Scientist: The target is excinuclease ABC subunit B from Rhodobacterales, possibly just one domain of it: MRWLLLILLPAPALAWDHTIGDVCTLWHVTESAEIRLTHDPSGPLYTMTVTRAAGWPDSPWFGMRFDGARGNVISTTRHVRSEDMTGIFVADTGFGNVLDGLQFNDVAYALTEGEFAAFPLEGAAPHVQAFRECAGVPAV

The starting design is a 76-residue minibinder: MNEEEAKSLLEYFANVDPDDFEELKELAKGFGIIKFYEEDNTIYILFYYEGYVYELVIDKDSIWYDLRRYPAEEIQ

A model of the two together, with the target as the first chain:
Amino acid sequence: MRWLLLILLPAPALAWDHTIGDVCTLWHVTESAEIRLTHDPSGPLYTMTVTRAAGWPDSPWFGMRFDGARGNVISTTRHVRSEDMTGIFVADTGFGNVLDGLQFNDVAYALTEGEFAAFPLEGAAPHVQAFRECAGVPAV
Amino acid sequence: MNEEEAKSLLEYFANVDPDDFEELKELAKGFGIIKFYEEDNTIYILFYYEGYVYELVIDKDSIWYDLRRYPAEEIQ
């Protein structure tokens, strides 16, 4: 006779997370994609890499659409695709529009011609807030 | 903004150098400009499209074009 332990739960949900340090990070992983940001306050310099398991085409533009209470569309032609074609990288000295998009909406889409990656934003807001406060205020 | 609207607007602006302000201005005129101004190194172009006011925001120090949308009744 076997006793089945009913462990009702769940695999850990994939969630937004961040780290704080000399360079702070913010990321989320889905089954098909990853978005990862860095914030180096000494520059300042922000980066974002969006990695898509299926890969990205060679696209003349890269954009993000944010659907929610503060919906927005942003685009650039200054992105770089990784040599293995899975990542798109952007960098700038400020990411206010990206961070507002991630913090105040329900879904973010990374977009190229013909392809996309979707990132649900449930639970993102406190991590985005911590990420944007990276260098500023000592906790002590 | 729905996905098809966002894609269409991105295609209008995606091939324009963000530093080519006159070309961005000419492209925006195709949508019926309400207002065009610069404040603090940032260009703002407001135009109507399909019942909304759109705000194209071009920070000259940014890699990004921002395209924001408001219901027309909220803009005076």
């Amino acid at each position: 006779m076997r006793w089945l332990l009913l462990i009702l739960l769940p695999a850990p949900a994939l969630a937004w997370d961040h780290t704080i340090g000399d360079v702070c990070t913010l990321w989320h992983v889905t089954e098909s994609a990853e978005i990862r940001l860095t914030h180096d306050p000494s520059g300042p310099l922000y980066t974002m890499t969006v990695t898509r398991a299926a890969g990205w085409p060679d696209s003349p533009w890269f954009g993000m659409r944010f659907d929610g209470a503060r919906g927005n569309v942003i685009s650039t032609t200054r992105h770089v695709r990784s040599e293995d074609m899975t990542g798109i990288f952007v960098a700038d000295t400020g990411f206010g529009n990206v961070l507002d998009g991630l913090q105040f909406n329900d879904v973010a889409y990374a977009l190229t011609e013909g392809e996309f990656a979707a990132f649900p934003l449930e639970g993102a807001a406190p991590h985005v807030q911590a990420f944007r406060e990276c260098a500023g205020v000592p906790a002590v | 903004m729905n996905e098809e609207e966002a894609k269409s607007l991105l295609e209008y602006f995606a091939n324009v150098d963000p530093d080519d302000f006159e070309e961005l201005k000419e492209l925006a005129k195709g949508f019926g400009i309400i207002k065009f101004y610069e404040e603090d190194n940032t260009i703002y172009i407001l135009f109507y499209y399909e019942g909304y006011v759109y705000e194209l925001v071009i920070d000259k120090d940014s890699i990004w074009y921002d395209l924001r949308r408001y219901p027309a009744e909220e803009i005076q």

What is the site like?

Colleague: It is mostly strands and loops. The target's stretch from N72 to R78 runs through it, along with nonpolar residues such as W61, F62, V90 and F95 and charged ones such as R65, D92 and E113. The starting binder has no reliable placement on the target. Every structure and change in binding here is computed, not measured.

Scientist: How does I63V fare against the starting design?

Colleague: It is predicted to fare better, and becomes the best design so far. The binder now settles into a defined position. Its loop residue V63 makes backbone hydrogen bonds to target T76 and D92 and rests against R78, V90 and D92. Valine is one carbon smaller than isoleucine, which may let the backbone come close enough to bond.

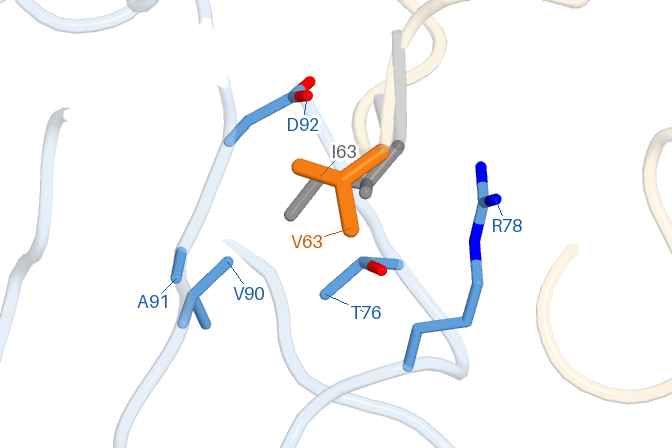
I63V beside target T76, R78, V90 and D92, with the old side chain gray, the new one orange and target residues blue. Here and below, any dashes link polar atoms that lie close in one sampled model; the text goes by what most predictions agree on, which may be fewer bonds.

Scientist: Rate A6Y/Y65Q as a modification to that design.

Colleague: Neutral in the predictions, so it is dropped. In the first helix, A6 grazes target R65 and V73, while tyrosine finds no lasting partner. On the fourth strand, Q65 keeps the backbone pairing with target S75 and adds a hydrogen bond and packing there, with no net benefit.

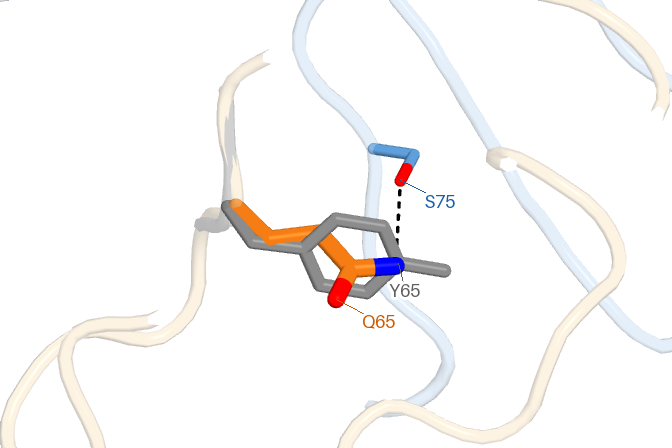
Y65Q beside target S75.

Scientist: Is Y65H alone enhancing, neutral or detrimental?

Colleague: Its predicted effect is neutral, and tyrosine stays. Both residues pair with target S75 through the backbone, which needs no particular side chain.

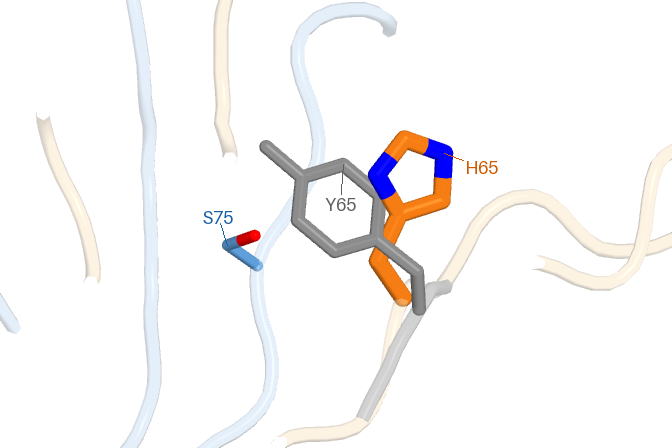
Y65H beside target S75.

Scientist: Could S62R/V63L give a tighter hold?

Colleague: No, the predicted hold is far looser. The binder no longer docks convincingly, losing the backbone bonds from S62 to target R78 and from V63 to T76 and D92. Arginine may repel R78, or leucine may crowd the spot as isoleucine seemed to. The pair doesn't separate those explanations.

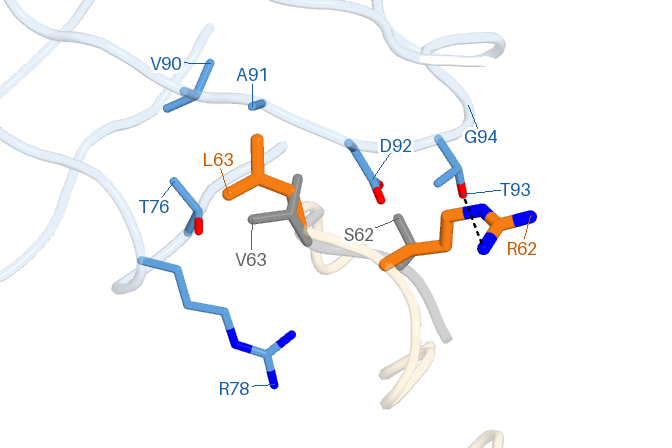
S62R/V63L near target T76, R78, V90 and D92.

Scientist: How does K7L/Y49K compare with the best design so far?

Colleague: It fares better in the model, and both mutations carry forward. The binder shifts on the target. K7, in the first helix, has no stable contact, whereas leucine nestles against target W61, V73 and L111. Position 49, on the second strand, has no regular partner either way. A nonpolar side chain on a nonpolar patch is the likelier explanation, though it isn't isolated.

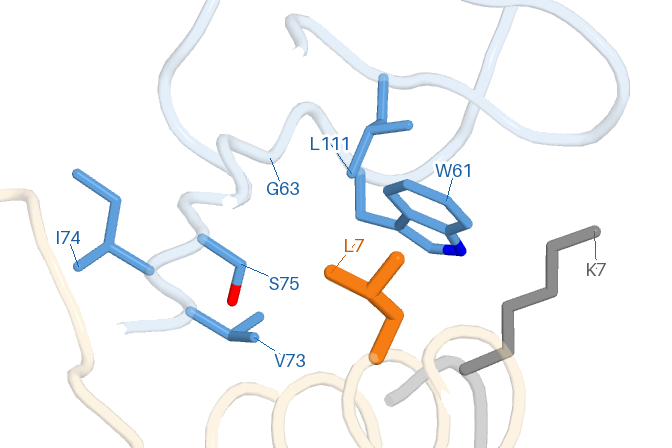
K7L near target W61, V73 and L111, with the old binder laid onto the new pose.

Scientist: How would you rate S8N/D66E?

Colleague: Beneficial, according to the prediction, and both are kept. Helix position 8 has no steady contact before or after. On the fourth strand, D66 hydrogen-bonds to target N72 and N97 and lies against I74 and N97. The longer glutamate gives up N97, keeps the N72 bond and packs against N72 and I74. That trade doesn't clearly explain the gain.

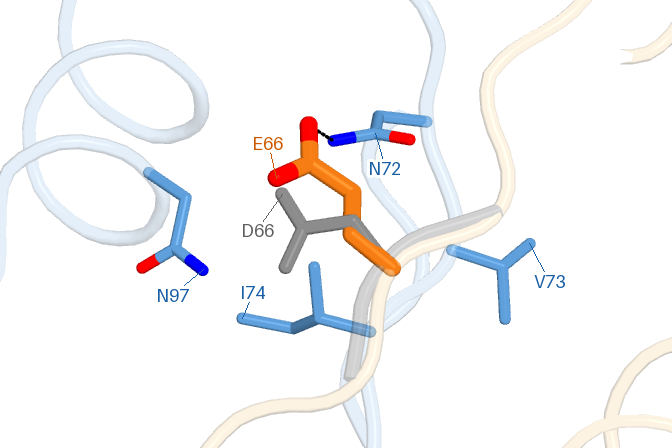
D66E near target N72, I74 and N97.

Scientist: Classify the effect of D61S/E66K on affinity.

Colleague: Strongly detrimental, as computed. Binder loop position 61 only brushes target D92 in either form. K66 still lies against target N72 and I74 but loses the hydrogen bond, perhaps because lysine cannot accept one from an amide as glutamate can. Binder W64 also loses target N97, and new contacts from V63 and R68 don't compensate.

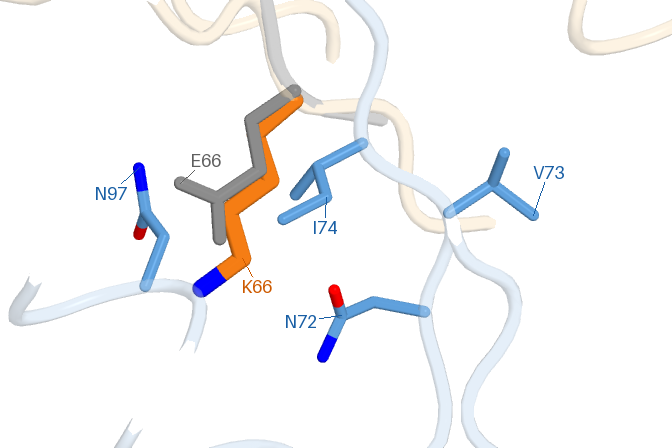
E66K near target N72, I74 and N97.

Scientist: Could Y65H tighten the hold of the current design?

Colleague: No, here the modelled hold is looser. The backbone pairing with target S75 persists, and binder V63 gains contact with target V90, so the contacts don't explain the decline. A mutation that is neutral in one design can be costly in another.

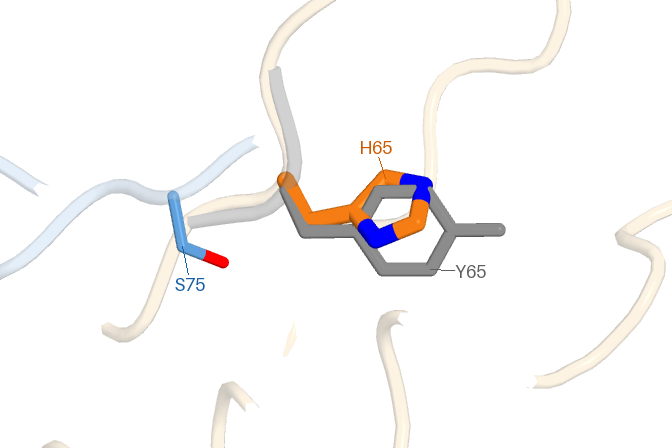
Y65H beside target S75.

Scientist: How does the P18F variant fare?

Colleague: Far worse, by prediction. Neither residue at this binder loop position engages the target. Yet binder E66 switches from target N72 to N97, and V63 and W64 pick up contacts. Proline restricts the backbone, so replacing it may disturb the binder's shape, but that is an inference.

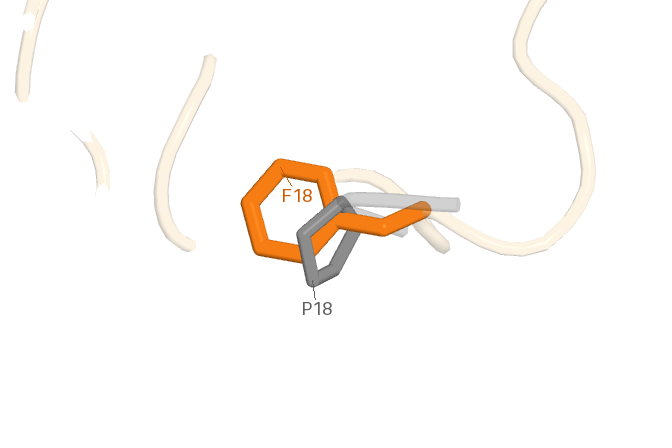
P18F, with no target residue close enough to draw.

Scientist: Rate Y65H/E66H.

Colleague: Very harmful to predicted binding. H65 keeps the pairing with target S75, but H66 loses both the bond and the packing with N72, retaining only I74. Added contacts from binder V63 and W64 don't rescue it. Y65H alone already hurts this design, and losing the acid plausibly adds to the damage.

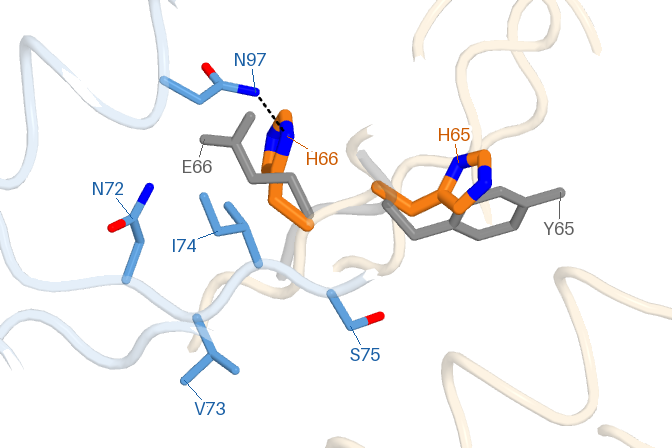
Y65H/E66H near target N72, I74, S75 and N97.

Scientist: Which class does E11A/L56F fall into?

Colleague: Enhancing, in the model, so this is now the best design so far. E11, in the first helix, lies against target W61 but close to the like charge of E113. Alanine keeps the W61 contact without that repulsion. Binder E4 now meets target W61 and E113 and bonds to the G114 backbone, while binder E3 and L10 lose some packing. Position 56, on the third strand, stays out of contact. Charge relief is plausible, but L56F could contribute.

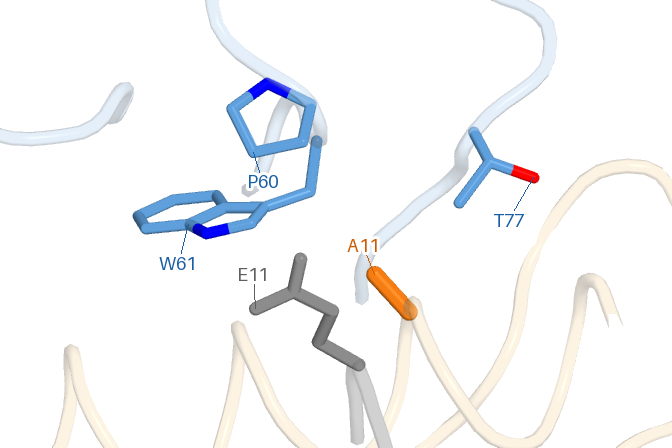
E11A near target P60, W61 and T77.

Scientist: Could I33A give a tighter hold?

Colleague: Yes, a tighter one is predicted, and it is kept. This binder loop position makes no steady target contact with either side chain. Elsewhere, binder Y65 gains packing on target S75 and E66 on N72, while E4 leaves W61. The effect seems indirect, perhaps a small adjustment in how the fourth strand sits.

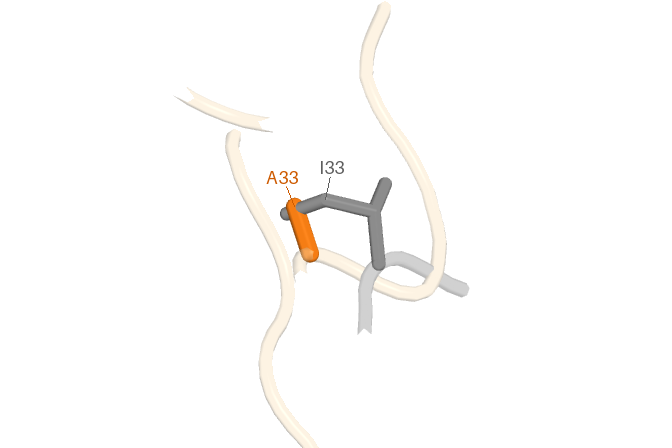
I33A, with no target residue close enough to draw.

Scientist: How does E3L/Y65H fare against that design?

Colleague: About equally in the predictions, so it isn't adopted. In the first helix, E3 trades a salt bridge with target R65 for leucine's contact with V73. Binder Y65 by now packs along target S75, T76 and T77 and hydrogen-bonds to T77, while histidine keeps only the backbone pairing. Why those losses cost so little is unclear.

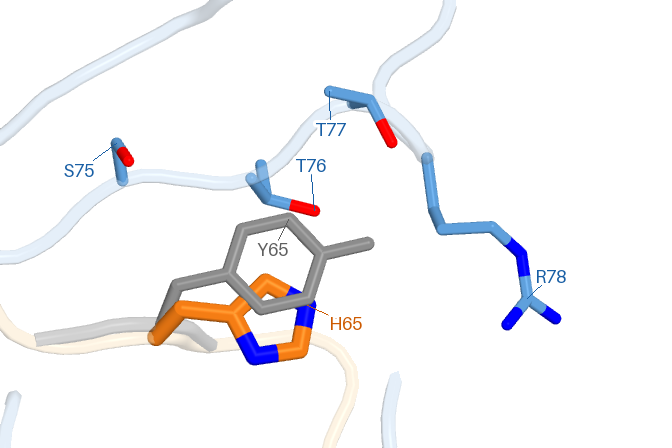
Y65H near target S75, T76 and T77.

Scientist: Then rate E3L by itself.

Colleague: Neutral for computed binding, and E3 stays. Again the salt bridge with target R65 gives way to packing on V73, and binder E4 regains target W61. The charged and nonpolar contacts seem to be worth about the same.

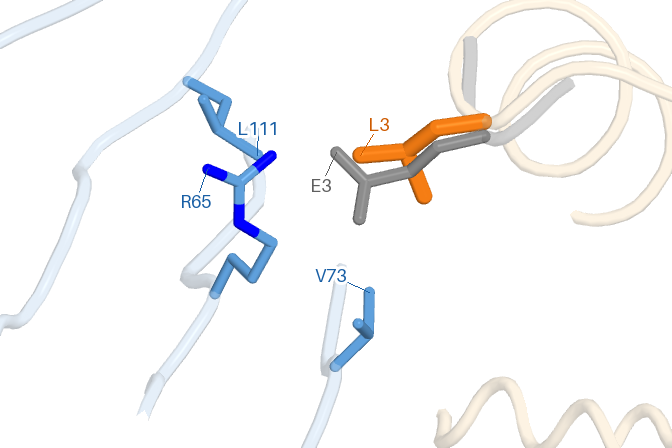
E3L near target R65, V73 and L111.

Scientist: Is E4L/L7A enhancing, neutral or detrimental?

Colleague: It is predicted to be severely detrimental. L4 escapes the like charge of target E113, but loses the packing there and the bond to G114, and only skims W61. A7 still meets target W61 but no longer reaches V73. Binder N8 and N15 also lose hydrogen bonds to target E113 and T77. The helix appears to lose its seating despite gains at binder L10 and E66, though neither mutation can be blamed alone.

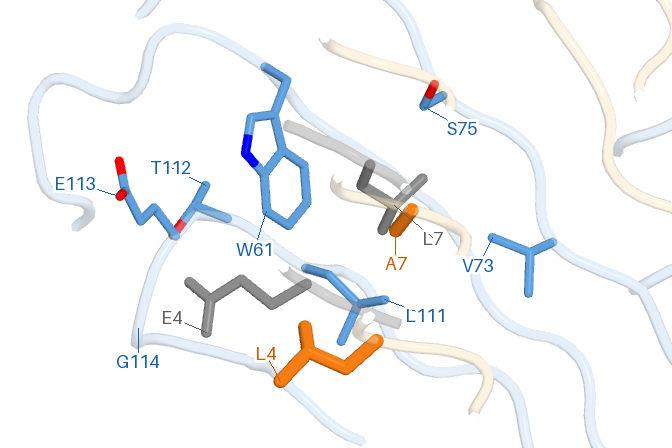
E4L/L7A near target W61, V73, E113 and G114.

Scientist: Might F31L/E73S strengthen the hold?

Colleague: No, the expected hold stays similar, and neither is kept. Binder position 31 lies in the second helix and 73 in a loop, and neither has a consistent target partner before or after.

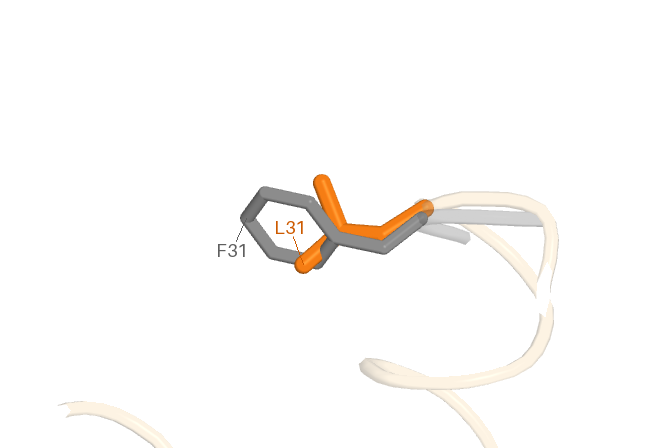
F31L, with no target residue close enough to draw.

Scientist: How does E3L/D59Y compare?

Colleague: About equally, as modelled, so the best design so far stands. L3 again swaps target R65 for V73, and position 59, on the third strand, remains out of contact. Binder S62 gains a bond to target D92, while Y65 loses its bond to T77 and V63 leaves V90. These shifts may cancel out.

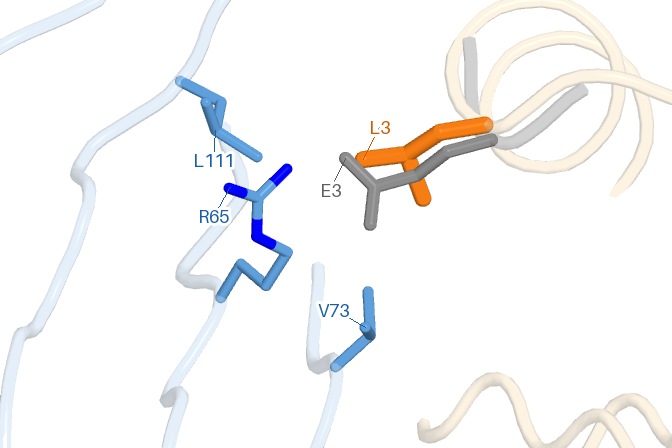
E3L near target R65, V73 and L111.

Scientist: What is your rating of A11F?

Colleague: Very harmful, the prediction says. Phenylalanine reaches target P60 and T77 as well as W61, but binder E4 and N8 lose their contacts with target E113. The ring may wedge the helix out of position, which would make its extra contacts a poor trade.

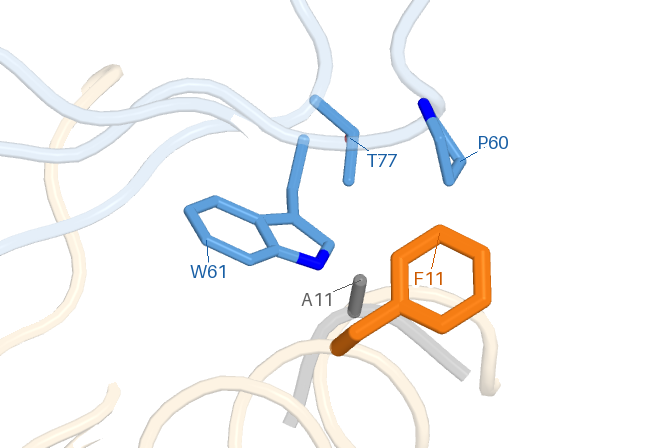
A11F near target P60, W61 and T77.

Scientist: Classify W64L.

Colleague: Heavily detrimental to predicted affinity. This binder loop tryptophan fills a largely nonpolar pocket, touching target M48, F62, M64, I74, S75, T76, V90, F95, N97 and V98. Leucine reaches only F95, and its neighbours V63 and Y65 lose contacts with target V90 and T77. It is presumably too small to fill the pocket.

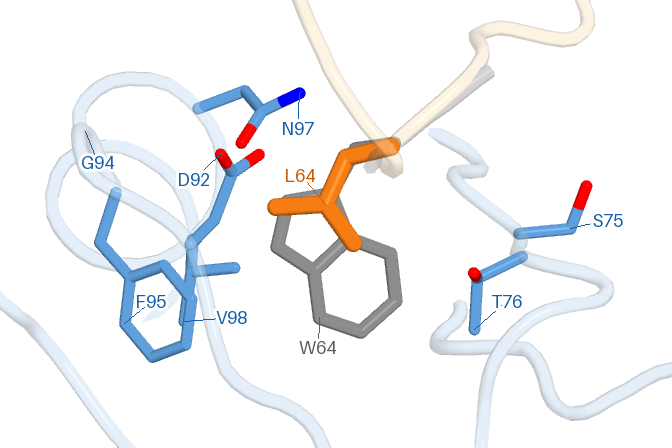
W64L near target S75, T76, F95, N97 and V98.

Scientist: Which design comes out best overall?

Colleague: The one carrying K7L/S8N/E11A/I33A/Y49K/L56F/I63V/D66E. It is predicted to bind far better than the start, with a confidently modelled interface.

Its sequence is: MNEEEALNLLAYFANVDPDDFEELKELAKGFGAIKFYEEDNTIYILFYKEGYVYEFVIDKDSVWYELRRYPAEEIQ

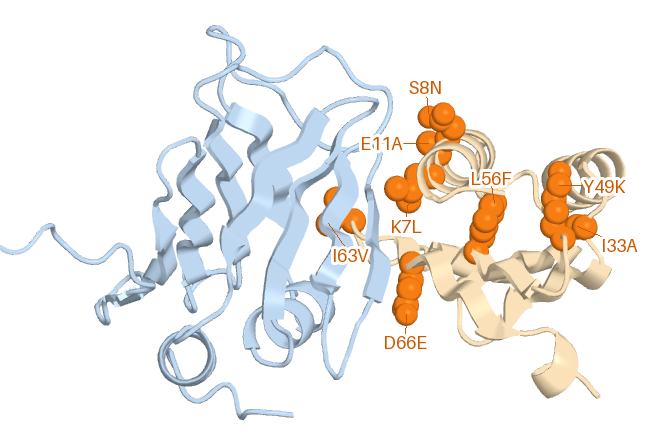
The final complex, with the target pale blue, the binder pale orange and side chains that differ from the start as orange spheres.

Scientist: So what does this target want from a binder?

Colleague: The predictions favor a large aromatic anchor, W64, in the pocket around target F62, V90 and F95. Beside it they favor compact S62 and V63, whose backbones bond to target R78, T76 and D92. Binder Y65 and L67 then pair backbone to backbone with target S75 and V73. Tyrosine is the safer choice at 65, though substitutes are sometimes tolerated, and the best variants have glutamate at 66, beside target N72.

On the first helix, they favor leucine at 7 against target W61 and V73, and a small residue at 11. Polar contacts surround these: binder E4 with target G114, N8 with W61 and E113, and N15 with T77. Position 3 takes glutamate or leucine. Away from the interface, they favor proline at 18 and alanine at 33.

They argue against shrinking W64 or putting a bulky ring at 11. From paired mutations, and so less certainly, they also discourage enlarging 62 and 63, putting lysine or histidine at 66, and replacing E4 while shortening L7.